Mutations in an antibody Fv designed against a bacterial mRNA interferase

The target, a bacterial mRNA interferase, had the sequence: MKINQYDIWLADLNPSRGTEPGKTRPVVIVQTDLLNETHLSTLICPITTNVQAEIELLRVHLKKNQLDKLSDVLVDQIRAIDNKRLISRLGQLTKEQQAKLRNNLRIVLDI

The starting Fv had the sequences: VH: QLQLQESGPGLVKPSETLTLTCTVSGGSVSTVATRWVWIRQPPGKGLEWIGHILSDGVTSYNPSLKSRVTVSVDTSKNQFSLKLNSVAATDTALYYCARLRYKEDWGAYEIWGQGTLVTVSS VL: QSALTQPASVSGSPGQSITISCTGTSSDVRHINYVSWYQQHPGKAPELMIYKVSKRASGVSDRFSGSKSGNTASLTISGLQAEDEADYYCSSFTGKDIYVFGGGTKLTVL

The two are predicted to dock like this:
Amino acid sequence: MKINQYDIWLADLNPSRGTEPGKTRPVVIVQTDLLNETHLSTLICPITTNVQAEIELLRVHLKKNQLDKLSDVLVDQIRAIDNKRLISRLGQLTKEQQAKLRNNLRIVLDI
Amino acid sequence: QLQLQESGPGLVKPSETLTLTCTVSGGSVSTVATRWVWIRQPPGKGLEWIGHILSDGVTSYNPSLKSRVTVSVDTSKNQFSLKLNSVAATDTALYYCARLRYKEDWGAYEIWGQGTLVTVSS
Amino acid sequence: QSALTQPASVSGSPGQSITISCTGTSSDVRHINYVSWYQQHPGKAPELMIYKVSKRASGVSDRFSGSKSGNTASLTISGLQAEDEADYYCSSFTGKDIYVFGGGTKLTVL
Repeated sequence: MKINQYDIWLADLNPSRGTEPGKTRPVVIVQTDLLNETHLSTLICPITTNVQAEIELLRVHLKKNQLDKLSDVLVDQIRAIDNKRLISRLGQLTKEQQAKLRNNLRIVLDI
Repeated sequence: QLQLQESGPGLVKPSETLTLTCTVSGGSVSTVATRWVWIRQPPGKGLEWIGHILSDGVTSYNPSLKSRVTVSVDTSKNQFSLKLNSVAATDTALYYCARLRYKEDWGAYEIWGQGTLVTVSS
Repeated sequence: QSALTQPASVSGSPGQSITISCTGTSSDVRHINYVSWYQQHPGKAPELMIYKVSKRASGVSDRFSGSKSGNTASLTISGLQAEDEADYYCSSFTGKDIYVFGGGTKLTVL
């Protein structure tokens, strides 16, 4: 069992600070698989059920029934977490969603 | 409504491979965000998670069994299966298939099969 | 070798409250936050009672409640009734998509 890029995992993000999403929530693994095998932490984007269909740059919209509730990936909330915060694998982004996330991250990070 | 039914041999000889199948009815084995699970319970003992598979084919297994276990999905038959290699008397148990879904941070709407007793004996 | 430890048995009289503990053996207490509790009557498949520590499954009496403190989750049954006599299992993920059940607790109603 291992952590793969673009997998969706349930993660413990408690406690939260300021505007950062906390709680236990799904996250997308955005860290390269070159690091995922050996690194003790990973880069993630949180997922929220507070969907806002009109926001395209800061959100990647998941499909109906892809998770238990309609959800958005929070592109601008990318952060590192300790691997111990990862609880259980829920699935993976579609190829289309992976491409959208890569593009949105490039824009948000100006790279 | 979703139902799960285990099938397979009731008796298996030591060192052979145990194969069990779980037939899903009233739903699809391809449903997203769903874990298809094998759990066993030796007579008079507690529950032991064997492993699970998601609809995308990704598996996770109990580390103590990992070298001997394979779980797979057959979408054309709407089934998922357990193979346990090199069985011994300690593998005698009631075997359940189950469905677990992510909901509200996770888990807990589950459906269990009725269980099937497997005895390992010469 | 379960990562979750339960007492082997507990008992109580009708009308009393009882508590069953489930203690993680890992130093990482965050997984205790996702404990589920199952009830199993003899000859029956387990039935989910509580998930995410304190959420009751559909149709479960409010006499059943869950809580946690530190590395220990607890199932409390108030107003104990004869039909509550059963085996109870806690369960959780231990990390990296590995699931575990506790060893089980036999509840006897006196």

The site centred on the target strand running through Ile87, Ser88, Arg89 and Leu90. Residues prefixed H: or L: belong to the antibody's heavy or light chain, each numbered sequentially, and unprefixed residues belong to the target. H:Arg35 and L:Asp97 hydrogen-bonded to the strand, H:Asp56 formed a salt bridge with Arg89, and H:Leu54 and H:Tyr102 lay against Leu90. The heavy chain also reached the loop carrying Gln66 and Asp68, while the light chain met Met1, Trp9, Thr24 and Lys84. All structures were modelled, so every effect on binding is a prediction rather than a measurement.

The first mutant, L:p.Asp97Leu, was a poorer predicted binder than the starting design. From CDR-L3, the aspartate had hydrogen-bonded to Ser88 and the Arg89 backbone, paired its main chain with that of Ile87, and touched Met1 and Trp9. Leucine is similar in size, but its side chain cannot accept hydrogen bonds. That was a plausible cause, although the mutant could not be placed reliably on the target.

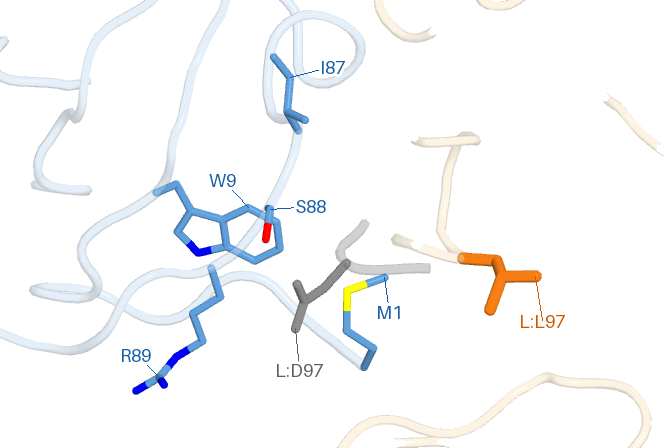
L:p.Asp97Leu laid onto the earlier pose, with the old side chain gray, the new one orange, and target residues Met1, Trp9, Ile87, Ser88 and Arg89 blue. Only one of the repeated predictions is pictured each time, with dashes for its possible hydrogen bonds; a bond that most other predictions lack is treated as absent in the text.

H:p.Glu104Ile, in CDR-H3, was predicted to impair binding. The glutamate had only grazed Asp68 and Lys69, and the position of the isoleucine was uncertain. A hydrophobic group may have suited this charged loop badly, but such sparse contacts established no cause. The starting sequence remained the working design.

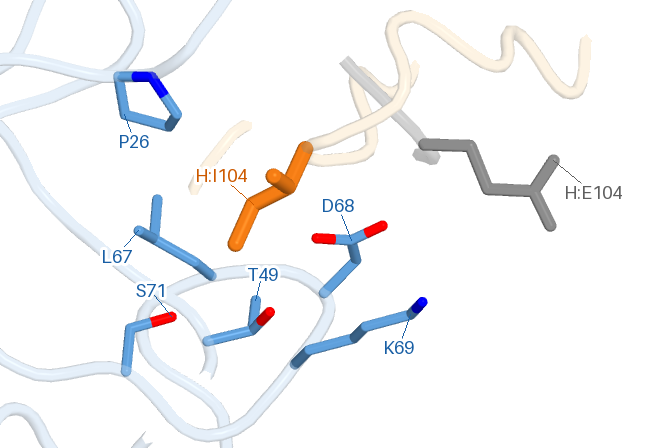
H:p.Glu104Ile, shown with target residues including Leu67, Asp68 and Lys69.

The combination H:p.Arg35Lys + H:p.Leu54Ile + L:p.Arg30Asp was predicted to improve binding greatly and became the working design. In CDR-H1, lysine kept the arginine's hydrogen bonds to Ser88 and the Arg89 backbone. In CDR-H2, isoleucine only brushed the strand where leucine had rested on Leu90. In CDR-L1, the aspartate found no stable partner, whereas the arginine had lain against Lys84. Elsewhere, H:Asp105 reached Thr24, and L:Tyr99 gained a hydrogen bond to Ser88 as L:Phe93 lost touch with that residue. Removing a positive charge beside Lys84 may have helped, as may a smaller side chain at H:35, but the contributions could not be separated.

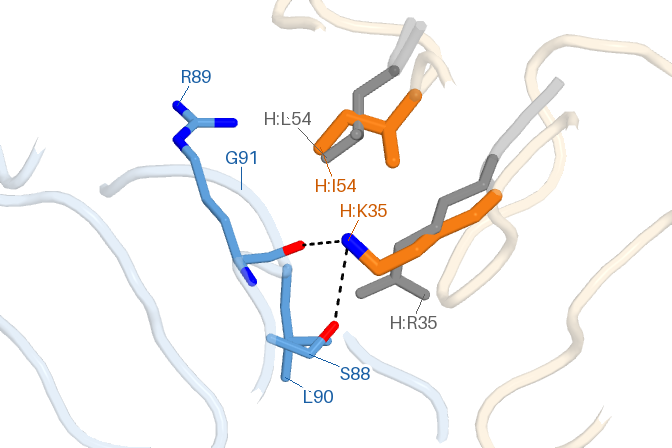
H:p.Arg35Lys + H:p.Leu54Ile, shown with target residues Ser88, Arg89, Leu90 and Gly91.

With H:p.Asp105His, the modelled interface deteriorated. The CDR-H3 aspartate had rested against Thr24, while histidine held no lasting contact with the target. The Fv also shifted, parting H:Val32 from Asn65 and H:Tyr102 from Leu10. The cost of this larger, mostly neutral side chain therefore seemed to extend beyond its own position, and the aspartate was kept.

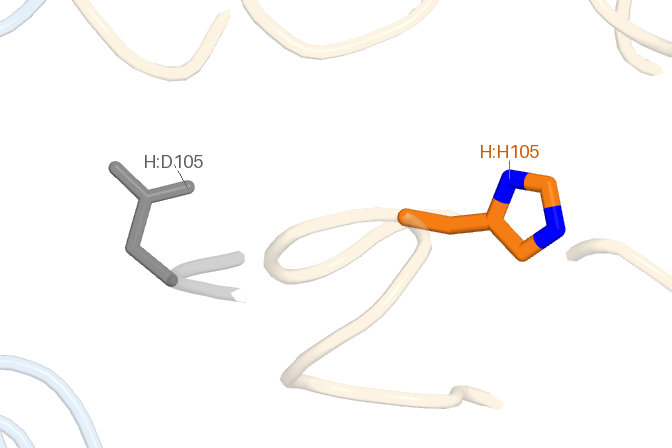
H:p.Asp105His, with the earlier binder laid onto the new pose and no target residue near enough to be drawn.

L:p.Tyr34Arg left predicted binding about the same and was not carried forward. The CDR-L1 tyrosine had hydrogen-bonded to Asp12 and Thr24 while lying against Thr24 and Ile87. Arginine retained only the Ile87 contact and formed no salt bridge with Asp12, despite its complementary charge. The contacts did not explain why these losses were tolerated.

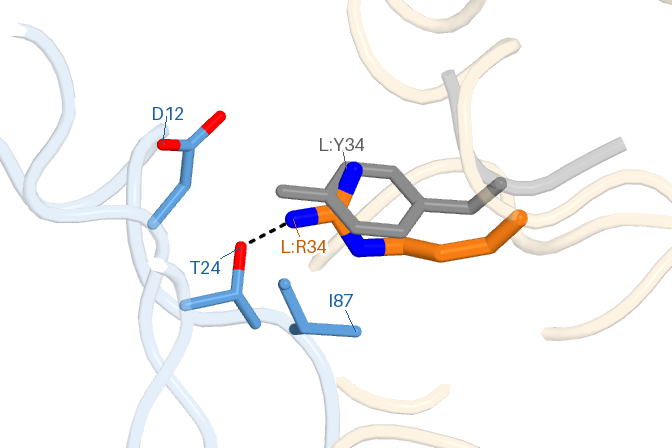
L:p.Tyr34Arg, shown with target residues Asp12, Thr24 and Ile87.

The calculation favored H:p.Lys35His, which entered the working design. Histidine preserved the hydrogen bond to the Arg89 backbone but gave up the one to Ser88. L:Tyr99 also lost its bond to Ser88, and H:Val32 left Asn65. In exchange, H:Ile54 met Arg89, L:Phe93 returned to Ser88, and the H:Glu104 backbone bonded to Asp68. A compact ring may have satisfied the strand's backbone while leaving neighbouring residues room to settle.

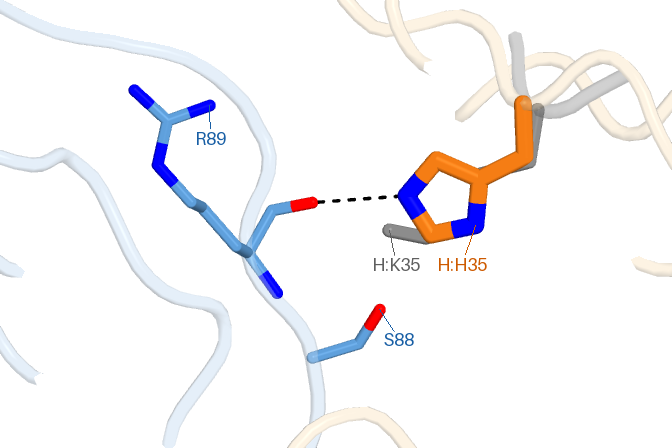
H:p.Lys35His, shown with target residues Ser88 and Arg89.

At the same position, H:p.His35Tyr gave a far poorer predicted binder, so histidine stayed. Tyrosine kept the bond to the Arg89 backbone, added one to Ser88 and touched Leu90, but L:Asp97 lost its own hydrogen bond to Ser88. Arginine and lysine had both bonded to that serine without displacing the aspartate, which suggested that the difficulty lay in the long, rigid phenol. Contacts gained by one residue can come at the expense of another.

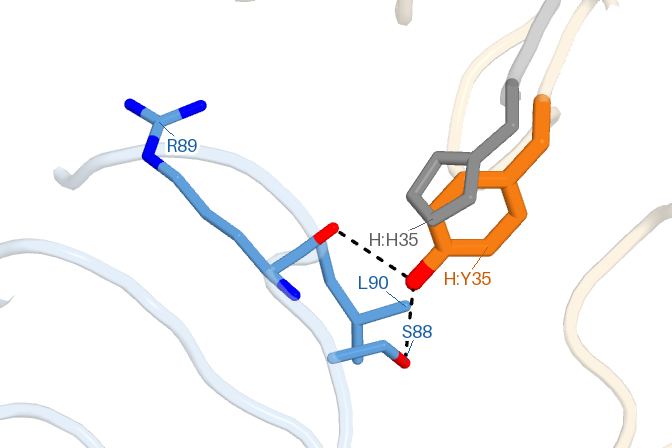
H:p.His35Tyr, shown with target residues Ser88, Arg89 and Leu90.

H:p.Ala33Ile + H:p.Ile54Tyr + H:p.Asp56Trp was strongly disfavored by the calculation and was set aside. The alanine had made glancing contact with Gln66, Leu67 and Leu90, the isoleucine had lain against Arg89 and Leu90, and the aspartate had formed the salt bridge with Arg89. No dependable arrangement emerged for the mutant. Crowding from three larger side chains and loss of the charge pair were both plausible causes, and no single mutation could be blamed.

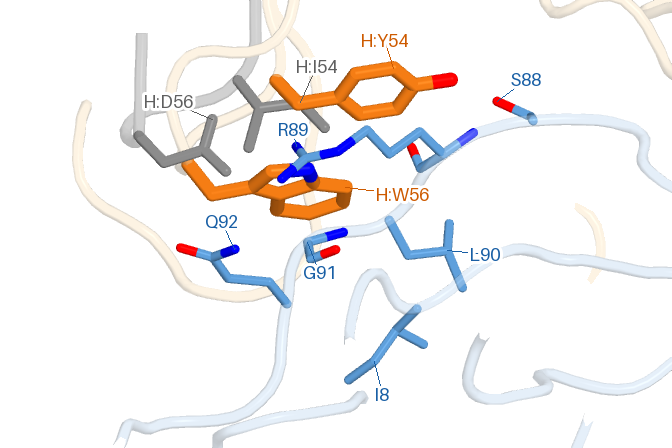
H:p.Ile54Tyr + H:p.Asp56Trp laid onto the earlier pose, with target residues Ile8 and Ser88 through Gln92.

The mutant H:p.Val58Trp + H:p.Asp105Asn + L:p.His31Asp was expected to be a weaker binder than the working design. Tryptophan kept the valine's contact with Arg89 and extended to Trp9. Asparagine hydrogen-bonded to the backbone of Thr24, a residue the aspartate had by then only skimmed, and H:Val32 regained Asn65. Against these gains, L:Asp31 made no steady contact where histidine had bonded to the Lys84 backbone, and L:Asp97 lost its packing against Arg89. The light-chain losses may have outweighed the rest, although the mutations were not tested singly. None was retained.

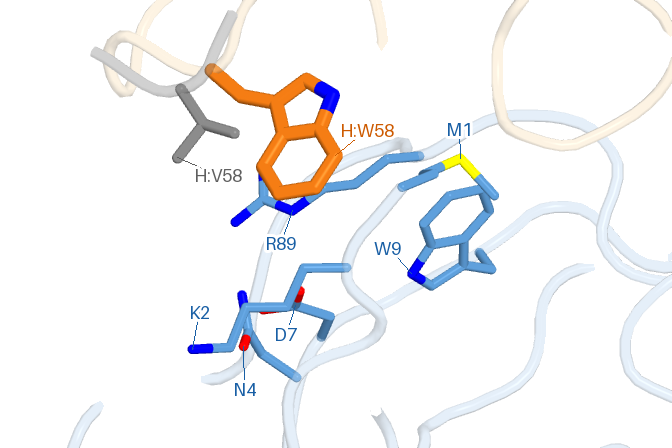
H:p.Val58Trp, shown with target residues including Met1, Trp9 and Arg89.

H:p.Tyr102Asn + H:p.Lys103His + L:p.Asp97Gly was predicted to impair binding severely and was dropped. The tyrosine had covered a hydrophobic patch formed by Leu10, Pro26 and Leu90, the lysine had lain against Asp68, and the aspartate had hydrogen-bonded along the strand from Ile87 to Arg89. The mutant complex was too uncertain for new contacts to be assigned. Removing aromatic packing and a polar anchor together probably took away support from both chains at once.

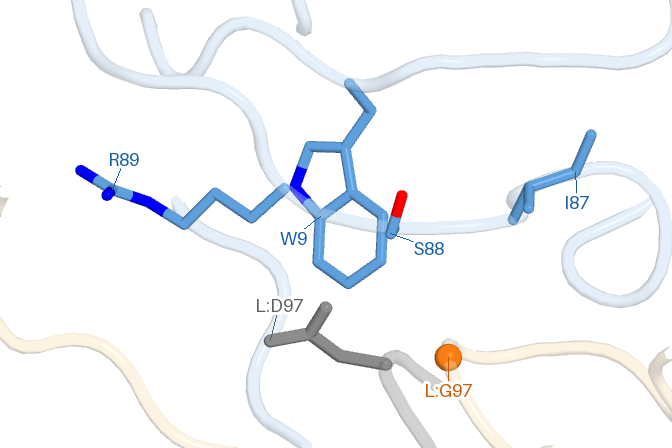
L:p.Asp97Gly, shown with target residues Trp9, Ile87, Ser88 and Arg89.

After L:p.Gly95Leu, the modelled interface deteriorated sharply, and glycine was kept. This CDR-L3 residue had scarcely touched Leu86 and Ile87. Leucine reached Lys84, but the main-chain hydrogen bond between L:Asp97 and Ile87 disappeared. Glycine fits tight spaces and allows backbone angles that are costly for other residues, so its role may have been to let the loop align with the strand.

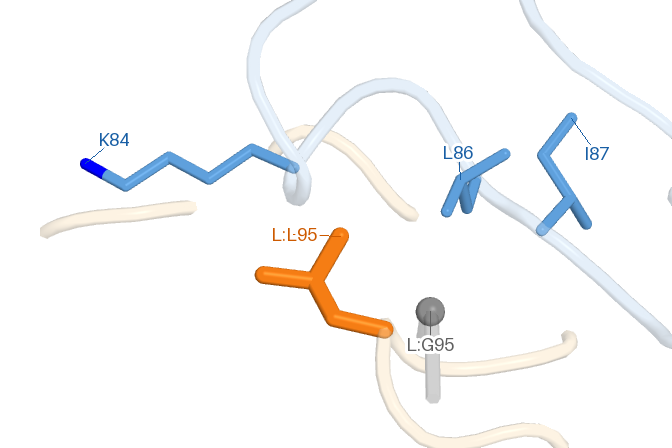
L:p.Gly95Leu, shown with target residues Lys84, Leu86 and Ile87.

H:p.Ile54Leu, a return to the starting residue, produced a better predicted binder and was adopted. Isoleucine had contacted both Arg89 and Leu90. Leucine contacted only Leu90, but a main-chain hydrogen bond formed between H:Ala33 and Leu90. Moving the side-chain branch away from the backbone may have let the heavy chain sit more snugly. The result also suggested that the earlier triple mutant carrying isoleucine had owed its gain to the other mutations, though H:35 had since changed.

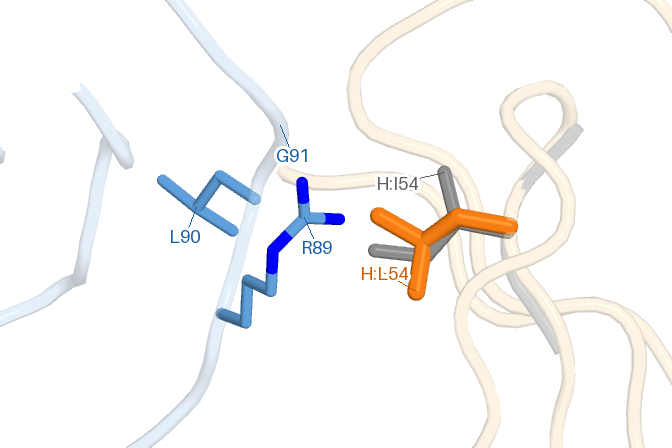
H:p.Ile54Leu, shown with target residues Arg89, Leu90 and Gly91.

L:p.Gly95Glu was disfavored by the calculation, leaving the working design unchanged. Where glycine had lightly touched Leu86 and Ile87, glutamate merely grazed Ile87 and found no target partner for its charge. These contacts explained little. Since both a hydrophobic and an acidic replacement had fared worse, the likelier requirement was the small size or conformational freedom of glycine.

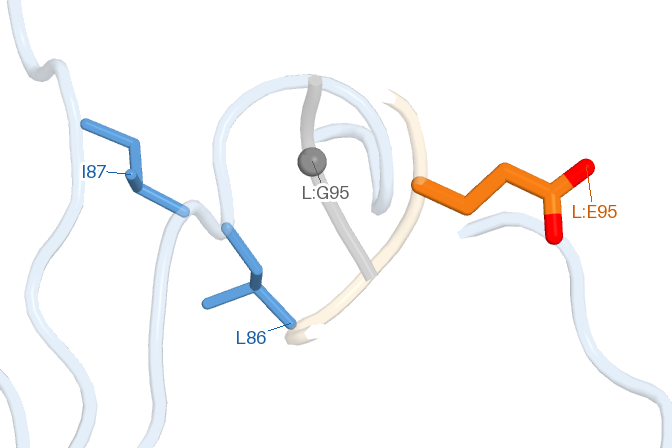
L:p.Gly95Glu, shown with target residues Leu86 and Ile87.

In CDR-H1, H:p.Val32Ser was predicted to improve binding and joined the working design. Valine and serine both rested against Gln66, so no new contact accounted for the difference. A small hydroxyl-bearing side chain may simply have suited this polar target loop better than a branched hydrocarbon.

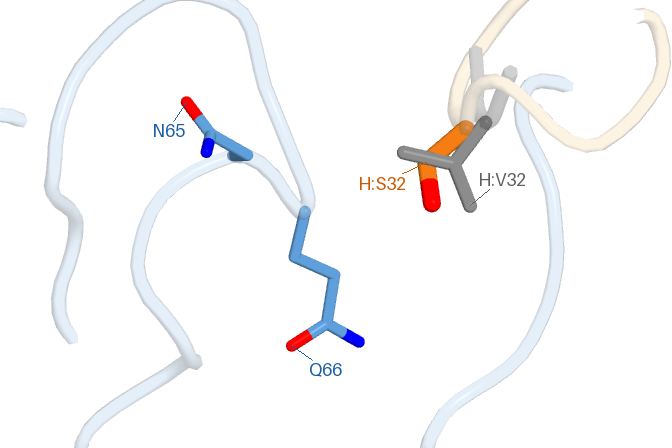
H:p.Val32Ser, shown with target residues Asn65 and Gln66.

The adjacent mutation, H:p.Ala33Leu, was expected to give a much weaker binder and was not kept. Leucine reached Leu67 and Asp68 but forfeited the alanine's main-chain hydrogen bond to Leu90. H:Ser32 also parted from Gln66, H:Tyr102 from Pro26 and H:Lys103 from Asp68, and a new salt bridge between L:Asp28 and Lys84 did not compensate. The larger side chain appeared to act as a wedge between the heavy chain and the target.

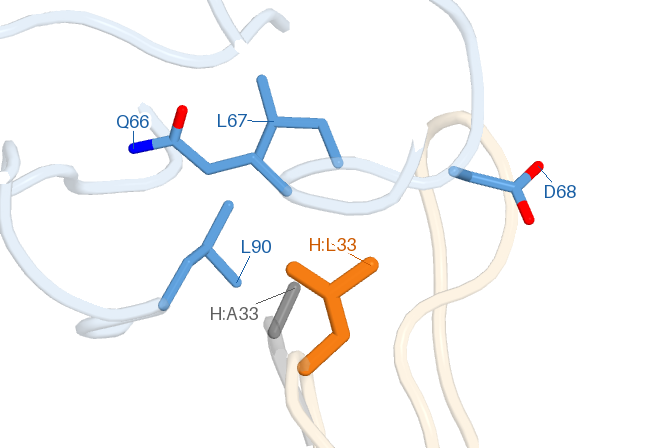
H:p.Ala33Leu, shown with target residues Gln66, Leu67, Asp68 and Leu90.

L:p.Lys96Pro made no appreciable difference to predicted binding, and lysine remained. Proline preserved the contact with Met1 and added others with Trp9 and Leu86. Its nonpolar ring was chemically suited to those neighbours, and the contacts alone did not reveal why the extra packing brought no advantage.

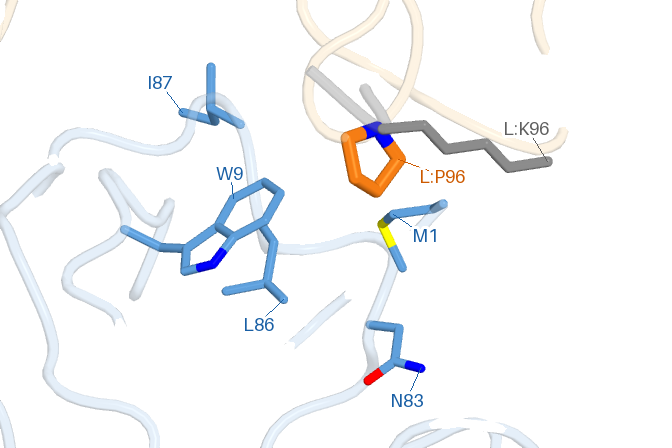
L:p.Lys96Pro, shown with target residues including Met1, Trp9 and Leu86.

The best design overall differed from the start by H:p.Val32Ser + H:p.Arg35His + L:p.Arg30Asp. It was a far better predicted binder than the starting Fv, and its interface was modelled with confidence. Its sequences were: VH: QLQLQESGPGLVKPSETLTLTCTVSGGSVSTSATHWVWIRQPPGKGLEWIGHILSDGVTSYNPSLKSRVTVSVDTSKNQFSLKLNSVAATDTALYYCARLRYKEDWGAYEIWGQGTLVTVSS VL: QSALTQPASVSGSPGQSITISCTGTSSDVDHINYVSWYQQHPGKAPELMIYKVSKRASGVSDRFSGSKSGNTASLTISGLQAEDEADYYCSSFTGKDIYVFGGGTKLTVL

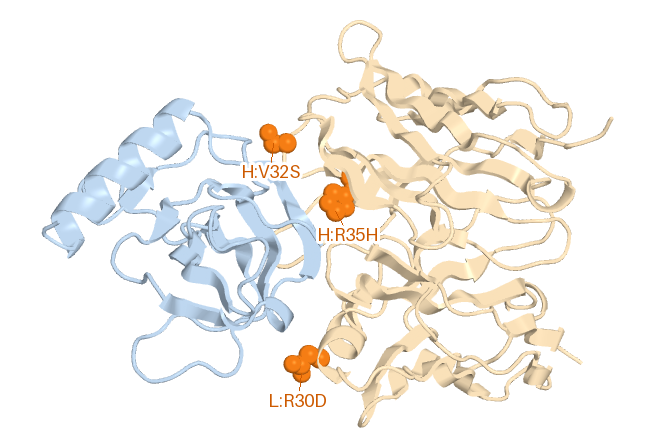
The whole final complex, with the target pale blue, the binder pale orange, and side chains that differ from the start as orange spheres.

Taken together, the predictions favored a binder that hydrogen-bonded to the target backbone between Ile87 and Leu90. This called for aspartate at L:97, which also engaged Ser88, a compact polar histidine at H:35, and small residues that appeared to permit close approach, alanine at H:33 and glycine at L:95. Leucine was preferred to isoleucine at H:54, against Leu90, and serine to valine at H:32, beside Gln66. An acid at H:56 paired with Arg89, an aromatic ring at H:102 covered Leu10, Pro26 and Leu90, and L:30 no longer placed a positive charge against Lys84, although these three positions were varied only in combinations. The acids at H:104 and H:105 were worth keeping, while L:34 and L:96 each tolerated a substitution. The changes to avoid were added bulk at H:33, H:35 or L:95 and removal of the L:97 carboxylate. In these models, extra side-chain packing did not make up for disturbing the hydrogen bonds that H:Ala33 and L:Asp97 made with the strand.